The target is the 14 kDa phosphohistidine phosphatase: MAVADLALIPDVDIDSDGVFKYVLIRVHSAPRSGAPAAESKEIVRGYKWAEYHADIYDKVSGDMQKQGCDCECLGGGRISHQSQDKKIHVYGYSMAYGPAQHAISTEKIKAKYPDYEVTWANDGY

The starting design is a 75-residue helical minibinder: VSAATRARLRRDVPDLYRVLRRKNRAQQEAILRRVMRMVPPDELRVVVRFLEERLRAKRDYALLALFQRVVRDHQ

Computed backbone of the complex, before any changes:
Amino acid sequence: MAVADLALIPDVDIDSDGVFKYVLIRVHSAPRSGAPAAESKEIVRGYKWAEYHADIYDKVSGDMQKQGCDCECLGGGRISHQSQDKKIHVYGYSMAYGPAQHAISTEKIKAKYPDYEVTWANDGY
Amino acid sequence: VSAATRARLRRDVPDLYRVLRRKNRAQQEAILRRVMRMVPPDELRVVVRFLEERLRAKRDYALLALFQRVVRDHQ
């Protein structure tokens, strides 16, 4: 009975500075079909290297699977990260995965960047 | 649509295809029907054209036939 420790997985990992794609991912500490005590949390991942939302999800879900976690993509969008101004804006959608619940993403981001102005909108792309 | 919007859509369609190619037929259909509902009406004709172009270029004729059915049903 090995349950992955979700606390060891950062809630937010996003690049600094620029506009880049992001995905909101639900991570399960065990395969969804199996564990009665399985836990889950949502994580935010966004990277400048990613040409596609699928690239981010594939990389992150692969890493999570190696740690015994299962994932589902809850949608995506874009992040504008302006570190000099301490501003982050979360917006848009993924055509492939649909729109993420940006309010959830924003709450996670605020916890990591408590001195930032973090805003979101469903439009803009 | 504007040139900026057209450029954005040309990037989004390959993203969509990368997901679709990994799914079974029922999942592909569900995703495609969501796209038809989600995409603003003024952009939809462009998305349909770009996705059909890509499916033909990839020779994915089964998915093309499915998509064409989805488009017909949406009207």

The site has two sides. One runs from target Y52 into a helix carrying H53, A54, D55 and D58. The other is the target loop from Y93 to P99, with Y125 nearby. The binder's first helix spans both, while its second and third meet the loop. All structures and binding effects here are computed, not measured. Below, residues are the binder's unless identified as the target's.

The first design makes the replacement D15E in helix 1. D15 forms a salt bridge with target K21, rests against target Y52 and H53, and hydrogen-bonds to the target's H53 side chain and H53 and A54 backbone. The design ranks far lower than the start and has no reliable pose. Glutamate keeps the charge but adds a carbon, so its extra reach may be hard to accommodate in this setting.

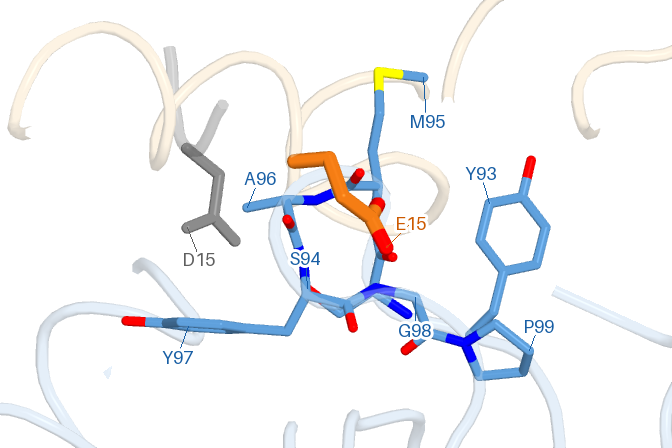
D15E, laid onto the earlier pose beside target residues Y93 to P99, with the old side chain gray, the new one orange and the target's residues blue. Each close-up shows one of several predicted models, with close polar atoms joined by dashes; the discussion ignores those that don't recur across predictions.

Next come R18P and R22H, both in helix 1. R18 touches target Y52 and pairs with target D55, while R22 pairs with target D58. The rank is about unchanged, and the start remains the running best. P18 still meets target Y52, but both salt bridges go, and D12, V35 and V47 lose contact with target M95. These bridges seem to add little, as is common for charge pairs open to water.

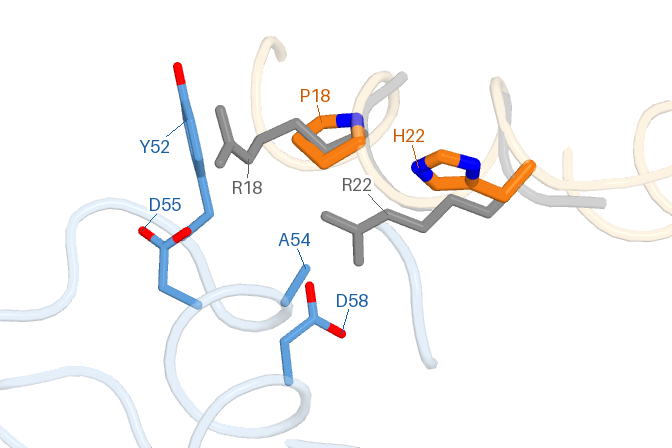
R18P and R22H with target Y52, A54, D55 and D58.

R34V replaces a helix 2 arginine that hydrogen-bonds to the backbone of target A96 and lies against target Y97. This design ranks far lower. No dependable pose emerges, plausibly because valine's short side chain cannot donate a hydrogen bond to the loop.

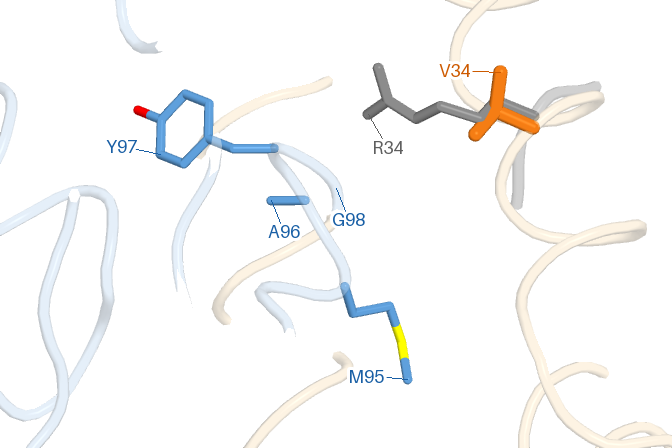
R34V with target M95, A96, Y97 and G98.

R8I and D12T arrive together in helix 1, where R8 leans on target Y125 and D12 on target M95. The pair ranks lower, and the binder's placement becomes uncertain. Both new residues branch at the beta carbon, which helices tend to disfavor, but neither can be blamed separately.

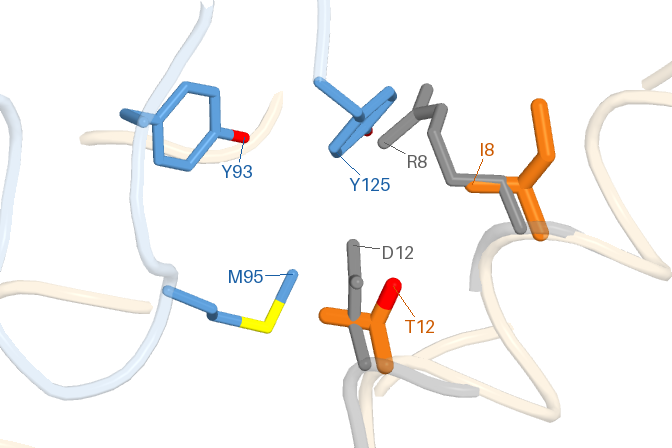
R8I and D12T with target Y93, M95 and Y125.

Another design combines D15E with R49E. D15 holds the backbone of target H53 and A54, whereas R49, in helix 3, has no consistent target contact. The result ranks far lower, with no settled pose. Reversing the charge away from the interface evidently does not rescue D15E.

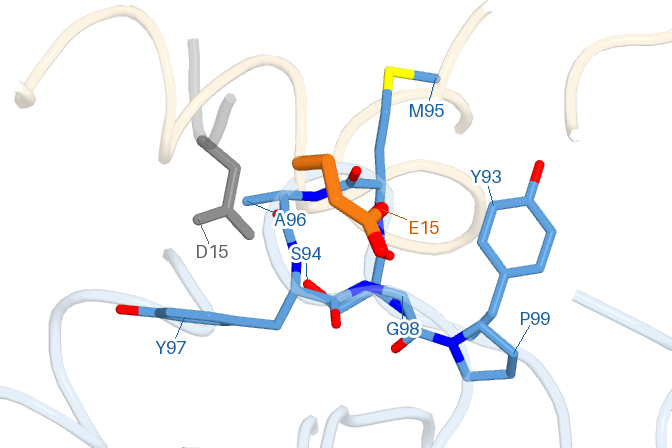
D15E, laid onto the earlier pose beside target residues Y93 to P99.

P14Y replaces a helix 1 proline that sits against target Y52. It ranks far higher and becomes the running best. Y14 keeps the same partner, while D15 loses its bridge to target K21 and R18 its contact with target Y52. An aromatic ring probably offers the target tyrosine a broader surface, and removing proline may also steady the helix.

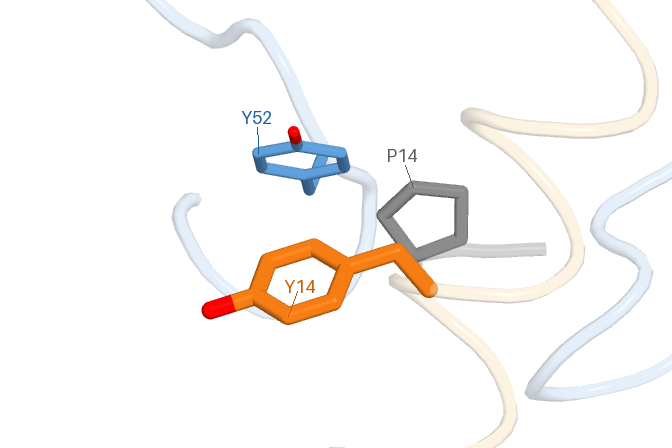
P14Y with target Y52.

With Y14 carried forward, the next design makes D15I and V39Y. D15 now touches target Y52, H53 and A96 and retains its hydrogen bonds; V39, in a binder loop, only grazes target Y93 and M95. The design ranks far lower than the running best and cannot be placed with confidence. Isoleucine's inability to make aspartate's hydrogen bonds is a likely cause, though the replacements are not separated here.

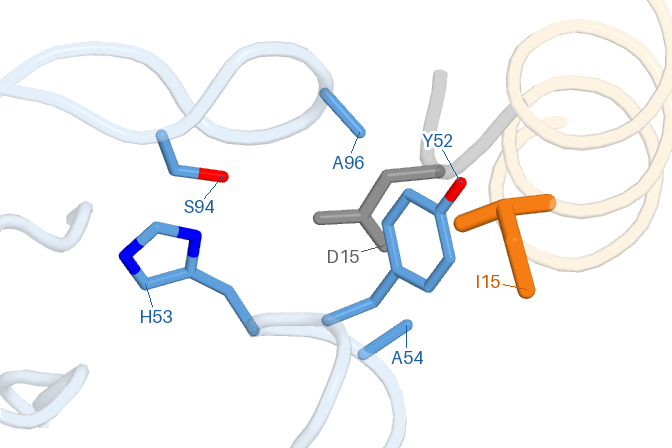
D15I with target Y52, H53, A54, S94 and A96.

D15K and R22H change the aspartate bonded to target H53 and A54 and the arginine paired with target D58. Together they rank far lower. The binder shifts: K15 meets target E51 and Y52, bonds to the former's backbone and lies near the like charge of target K21. H22 has no lasting partner, Y14 and L16 lose their packing, R8 and L9 gain contacts with target Y125, and D12 pairs with target K21. Since R22H was tolerated earlier, the charge reversal is the likelier culprit.

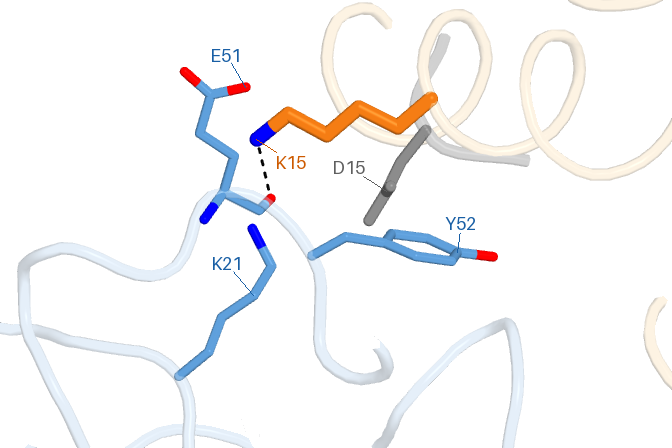
D15K with target K21, E51 and Y52, the old binder laid onto the new pose.

R11Y alters a helix 1 residue that touches target Y52 in the running best. It ranks lower. Y11 contacts target E51 and Y52, and R34 gains a hydrogen bond to the backbone of target M95, so the contacts do not explain the drop.

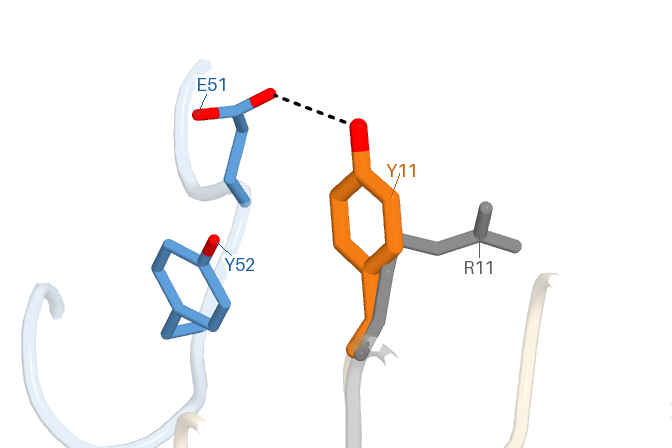
R11Y with target E51 and Y52.

In V13W, the helix 1 valine being replaced just brushes target M95. The design ranks far lower, leaving no trustworthy pose to inspect. Tryptophan may be too bulky for the space available.

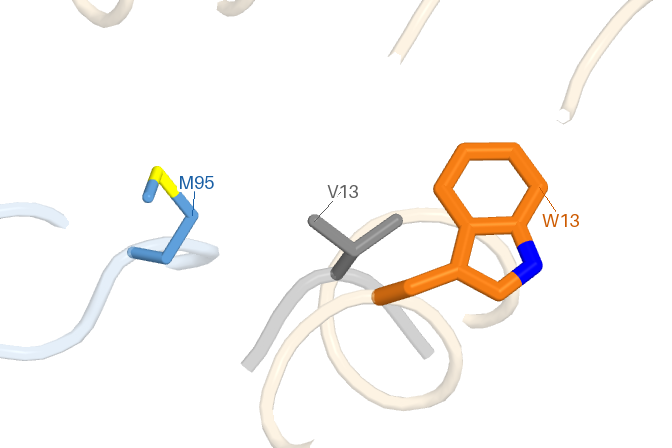
V13W with target M95.

D15L on its own exchanges the carboxylate bonded to target H53 and A54 for a hydrocarbon of similar size. It ranks far lower. L15 lies against target E51 and Y52 without hydrogen bonds, Y14 leaves target Y52, and R18 loses its salt bridges. New contacts with target Y125 and K21 do not compensate. This suggests that position 15 needs a hydrogen-bond acceptor, and that filling the space is not enough.

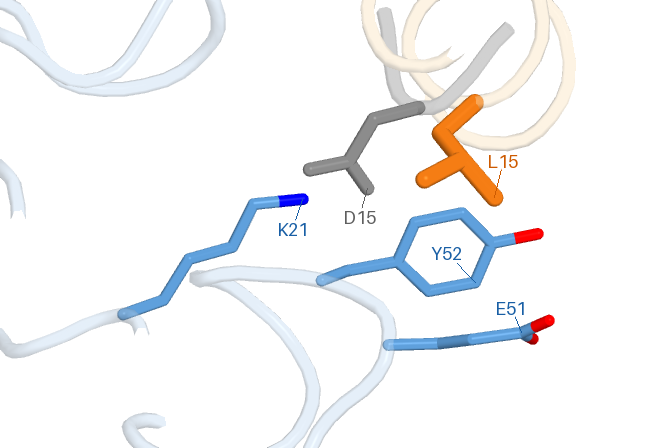
D15L with target K21, E51 and Y52, the old binder laid onto the new pose.

R18I replaces an arginine that now bridges to target D55 and D58. The design ranks about level with the running best and is not kept. I18 settles against target Y52 and A54, while D12 and D15 both pair with target K21. Either the old bridges matter little or the new contacts offset their loss.

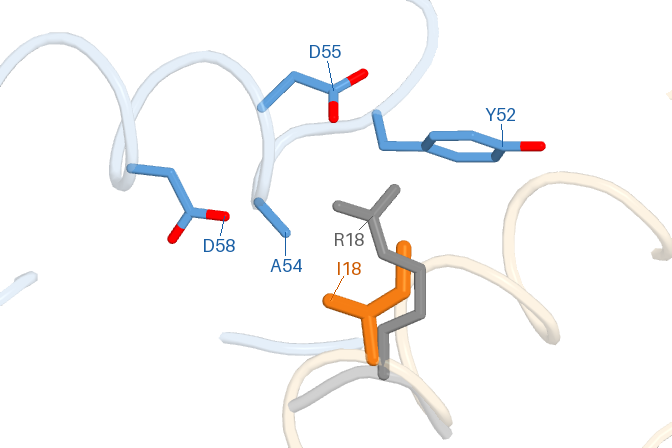
R18I with target Y52, A54, D55 and D58.

R34H follows, at an arginine that bonds to the backbone of target A96 and Y97 and lies along target Y97 and G98. This one ranks far lower. H34 merely skims target G98 and P99. Histidine can donate hydrogen bonds but, like valine, apparently lacks the reach needed here.

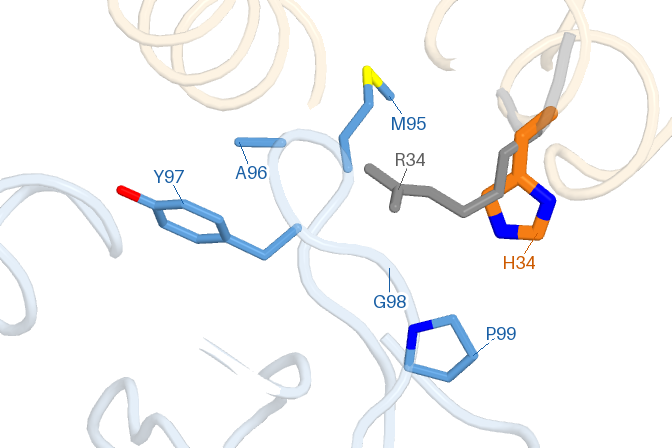
R34H with target residues M95 to P99.

D15K is then paired with V39I, changing the residue bonded to target H53 and A54 and the one lightly touching target Y93 and M95. The combination ranks far lower. I39 rests on target Y93, but K15 keeps only target Y52. As with D15L, Y14 and R18 lose their partners while contacts form with target Y125 and K21, which points to the missing carboxylate.

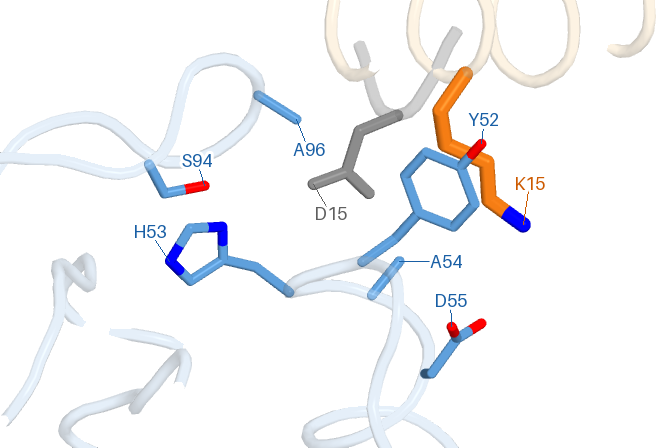
D15K with target Y52, H53, A54, D55, S94 and A96.

Another design joins D15L to M38Y. D15 bonds to target H53 and A54, and M38, in helix 2, covers target Y93, M95 and G98. It ranks far lower. Y38 meets target Y93, G98 and P99 and bonds to the backbone of target S94 and M95, yet L15 touches only target Y52, and helix 1 trades contacts as it did with D15L alone. Whatever Y38 offers seems unable to cover that loss.

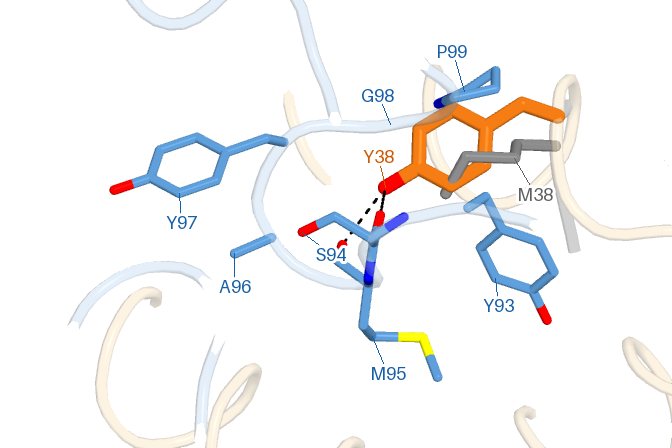
M38Y with target residues Y93 to P99.

D15E and V39Y are made together, at the aspartate bonded to target H53 and A54 and the valine at the edge of target Y93 and M95. The design ranks higher, and both replacements join Y14 in the running best. E15 keeps the backbone hydrogen bonds and touches target Y52, H53, A54 and A96, while Y39 lies against target Y93 and M95. R8 gains a hydrogen bond to target Y93, R18 meets target A54, and V13 closes on target M95 as M38 leaves it.

Glutamate ranked far lower in the starting background, so context matters. Y14, Y39 or both may seat the binder so that the longer acid fits. Y39 earlier accompanied I15, which could not supply those hydrogen bonds. Neither new replacement can be credited alone.

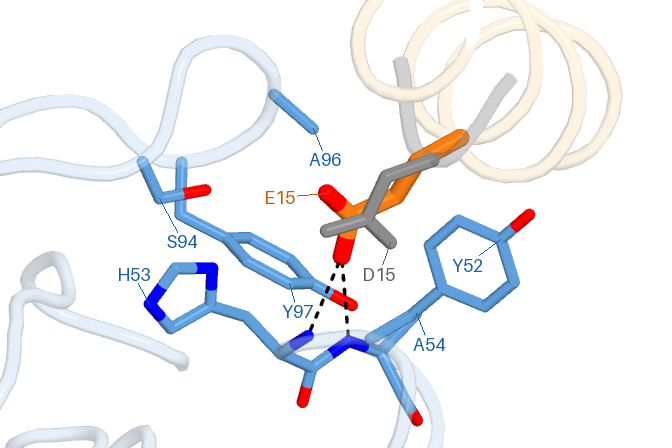
D15E with target Y52, H53, A54, S94, A96 and Y97.

D12V replaces the helix 1 aspartate that rests against target M95. The design ranks far lower than the new running best and yields no convincing pose. Although a hydrophobic residue might seem to suit methionine, valine may strain the helix or remove a useful charge, as threonine may have done earlier.

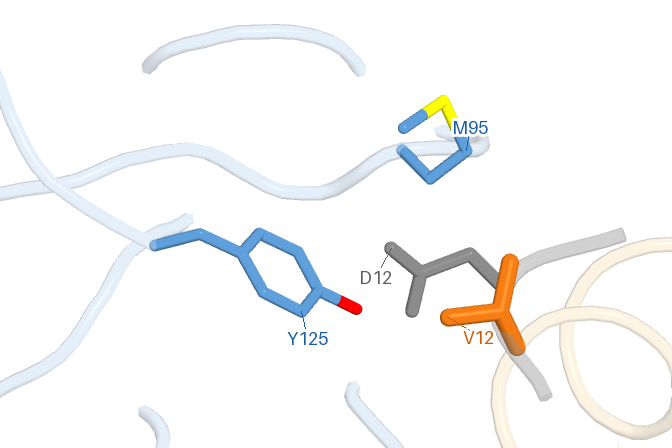
D12V with target M95 and Y125.

L9M changes a helix 1 leucine in marginal contact with target M95. The rank stays about the same, and L9 is retained. M9 makes the same faint contact, suggesting a position peripheral to the interface.

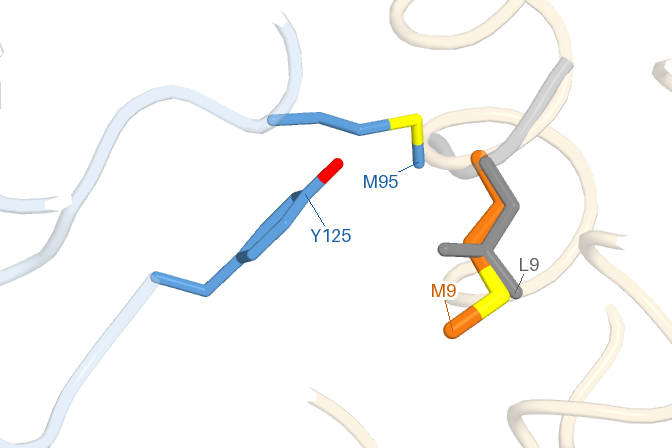
L9M with target M95 and Y125.

L9F puts a ring in place of that same leucine near target M95. It ranks about even with the running best, which stands. F9 brushes target Y93 and M95, Y39 gains a hydrogen bond to target Y93, and E15 loses its packing against target H53. The position appears to accept several hydrophobic shapes.

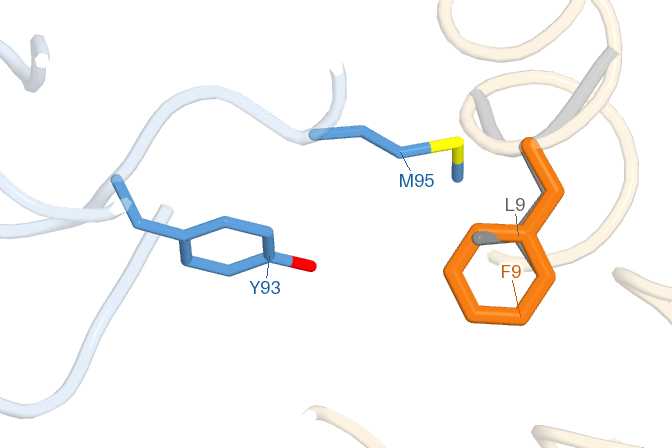
L9F with target Y93 and M95.

The best design overall carries P14Y, D15E and V39Y, ranks far higher than the start and has a confidently predicted interface: VSAATRARLRRDVYELYRVLRRKNRAQQEAILRRVMRMYPPDELRVVVRFLEERLRAKRDYALLALFQRVVRDHQ

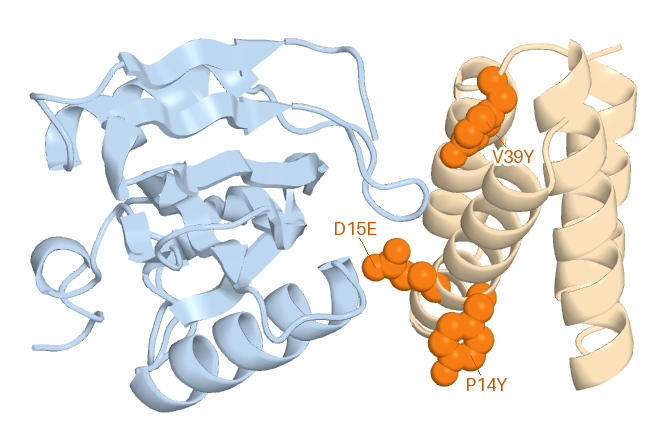
The whole final complex, with the target pale blue, the binder pale orange and the side chains from P14Y, D15E and V39Y as orange spheres.

Against this target, the predictions favor a carboxylate at binder position 15 that accepts hydrogen bonds from the backbone of target H53 and A54. Aspartate serves, and glutamate is favored only in the company of Y14 and Y39. They also favor tyrosine at 14 against target Y52, and a long hydrogen-bond donor, arginine, at 34 to reach the target backbone around A96. Largely hydrophobic side chains at 13, 16, 19, 35, 38, 39 and 47 cover the target's Y93 to Y97 stretch in the model, though most were not varied alone.

Position 9 and the salt bridges from 18 and 22 appear more forgiving. For predicted binding, the things to avoid are a hydrophobic or positive residue at 15, a shorter side chain at 34, tryptophan at 13, tyrosine at 11 and a beta-branched replacement for D12.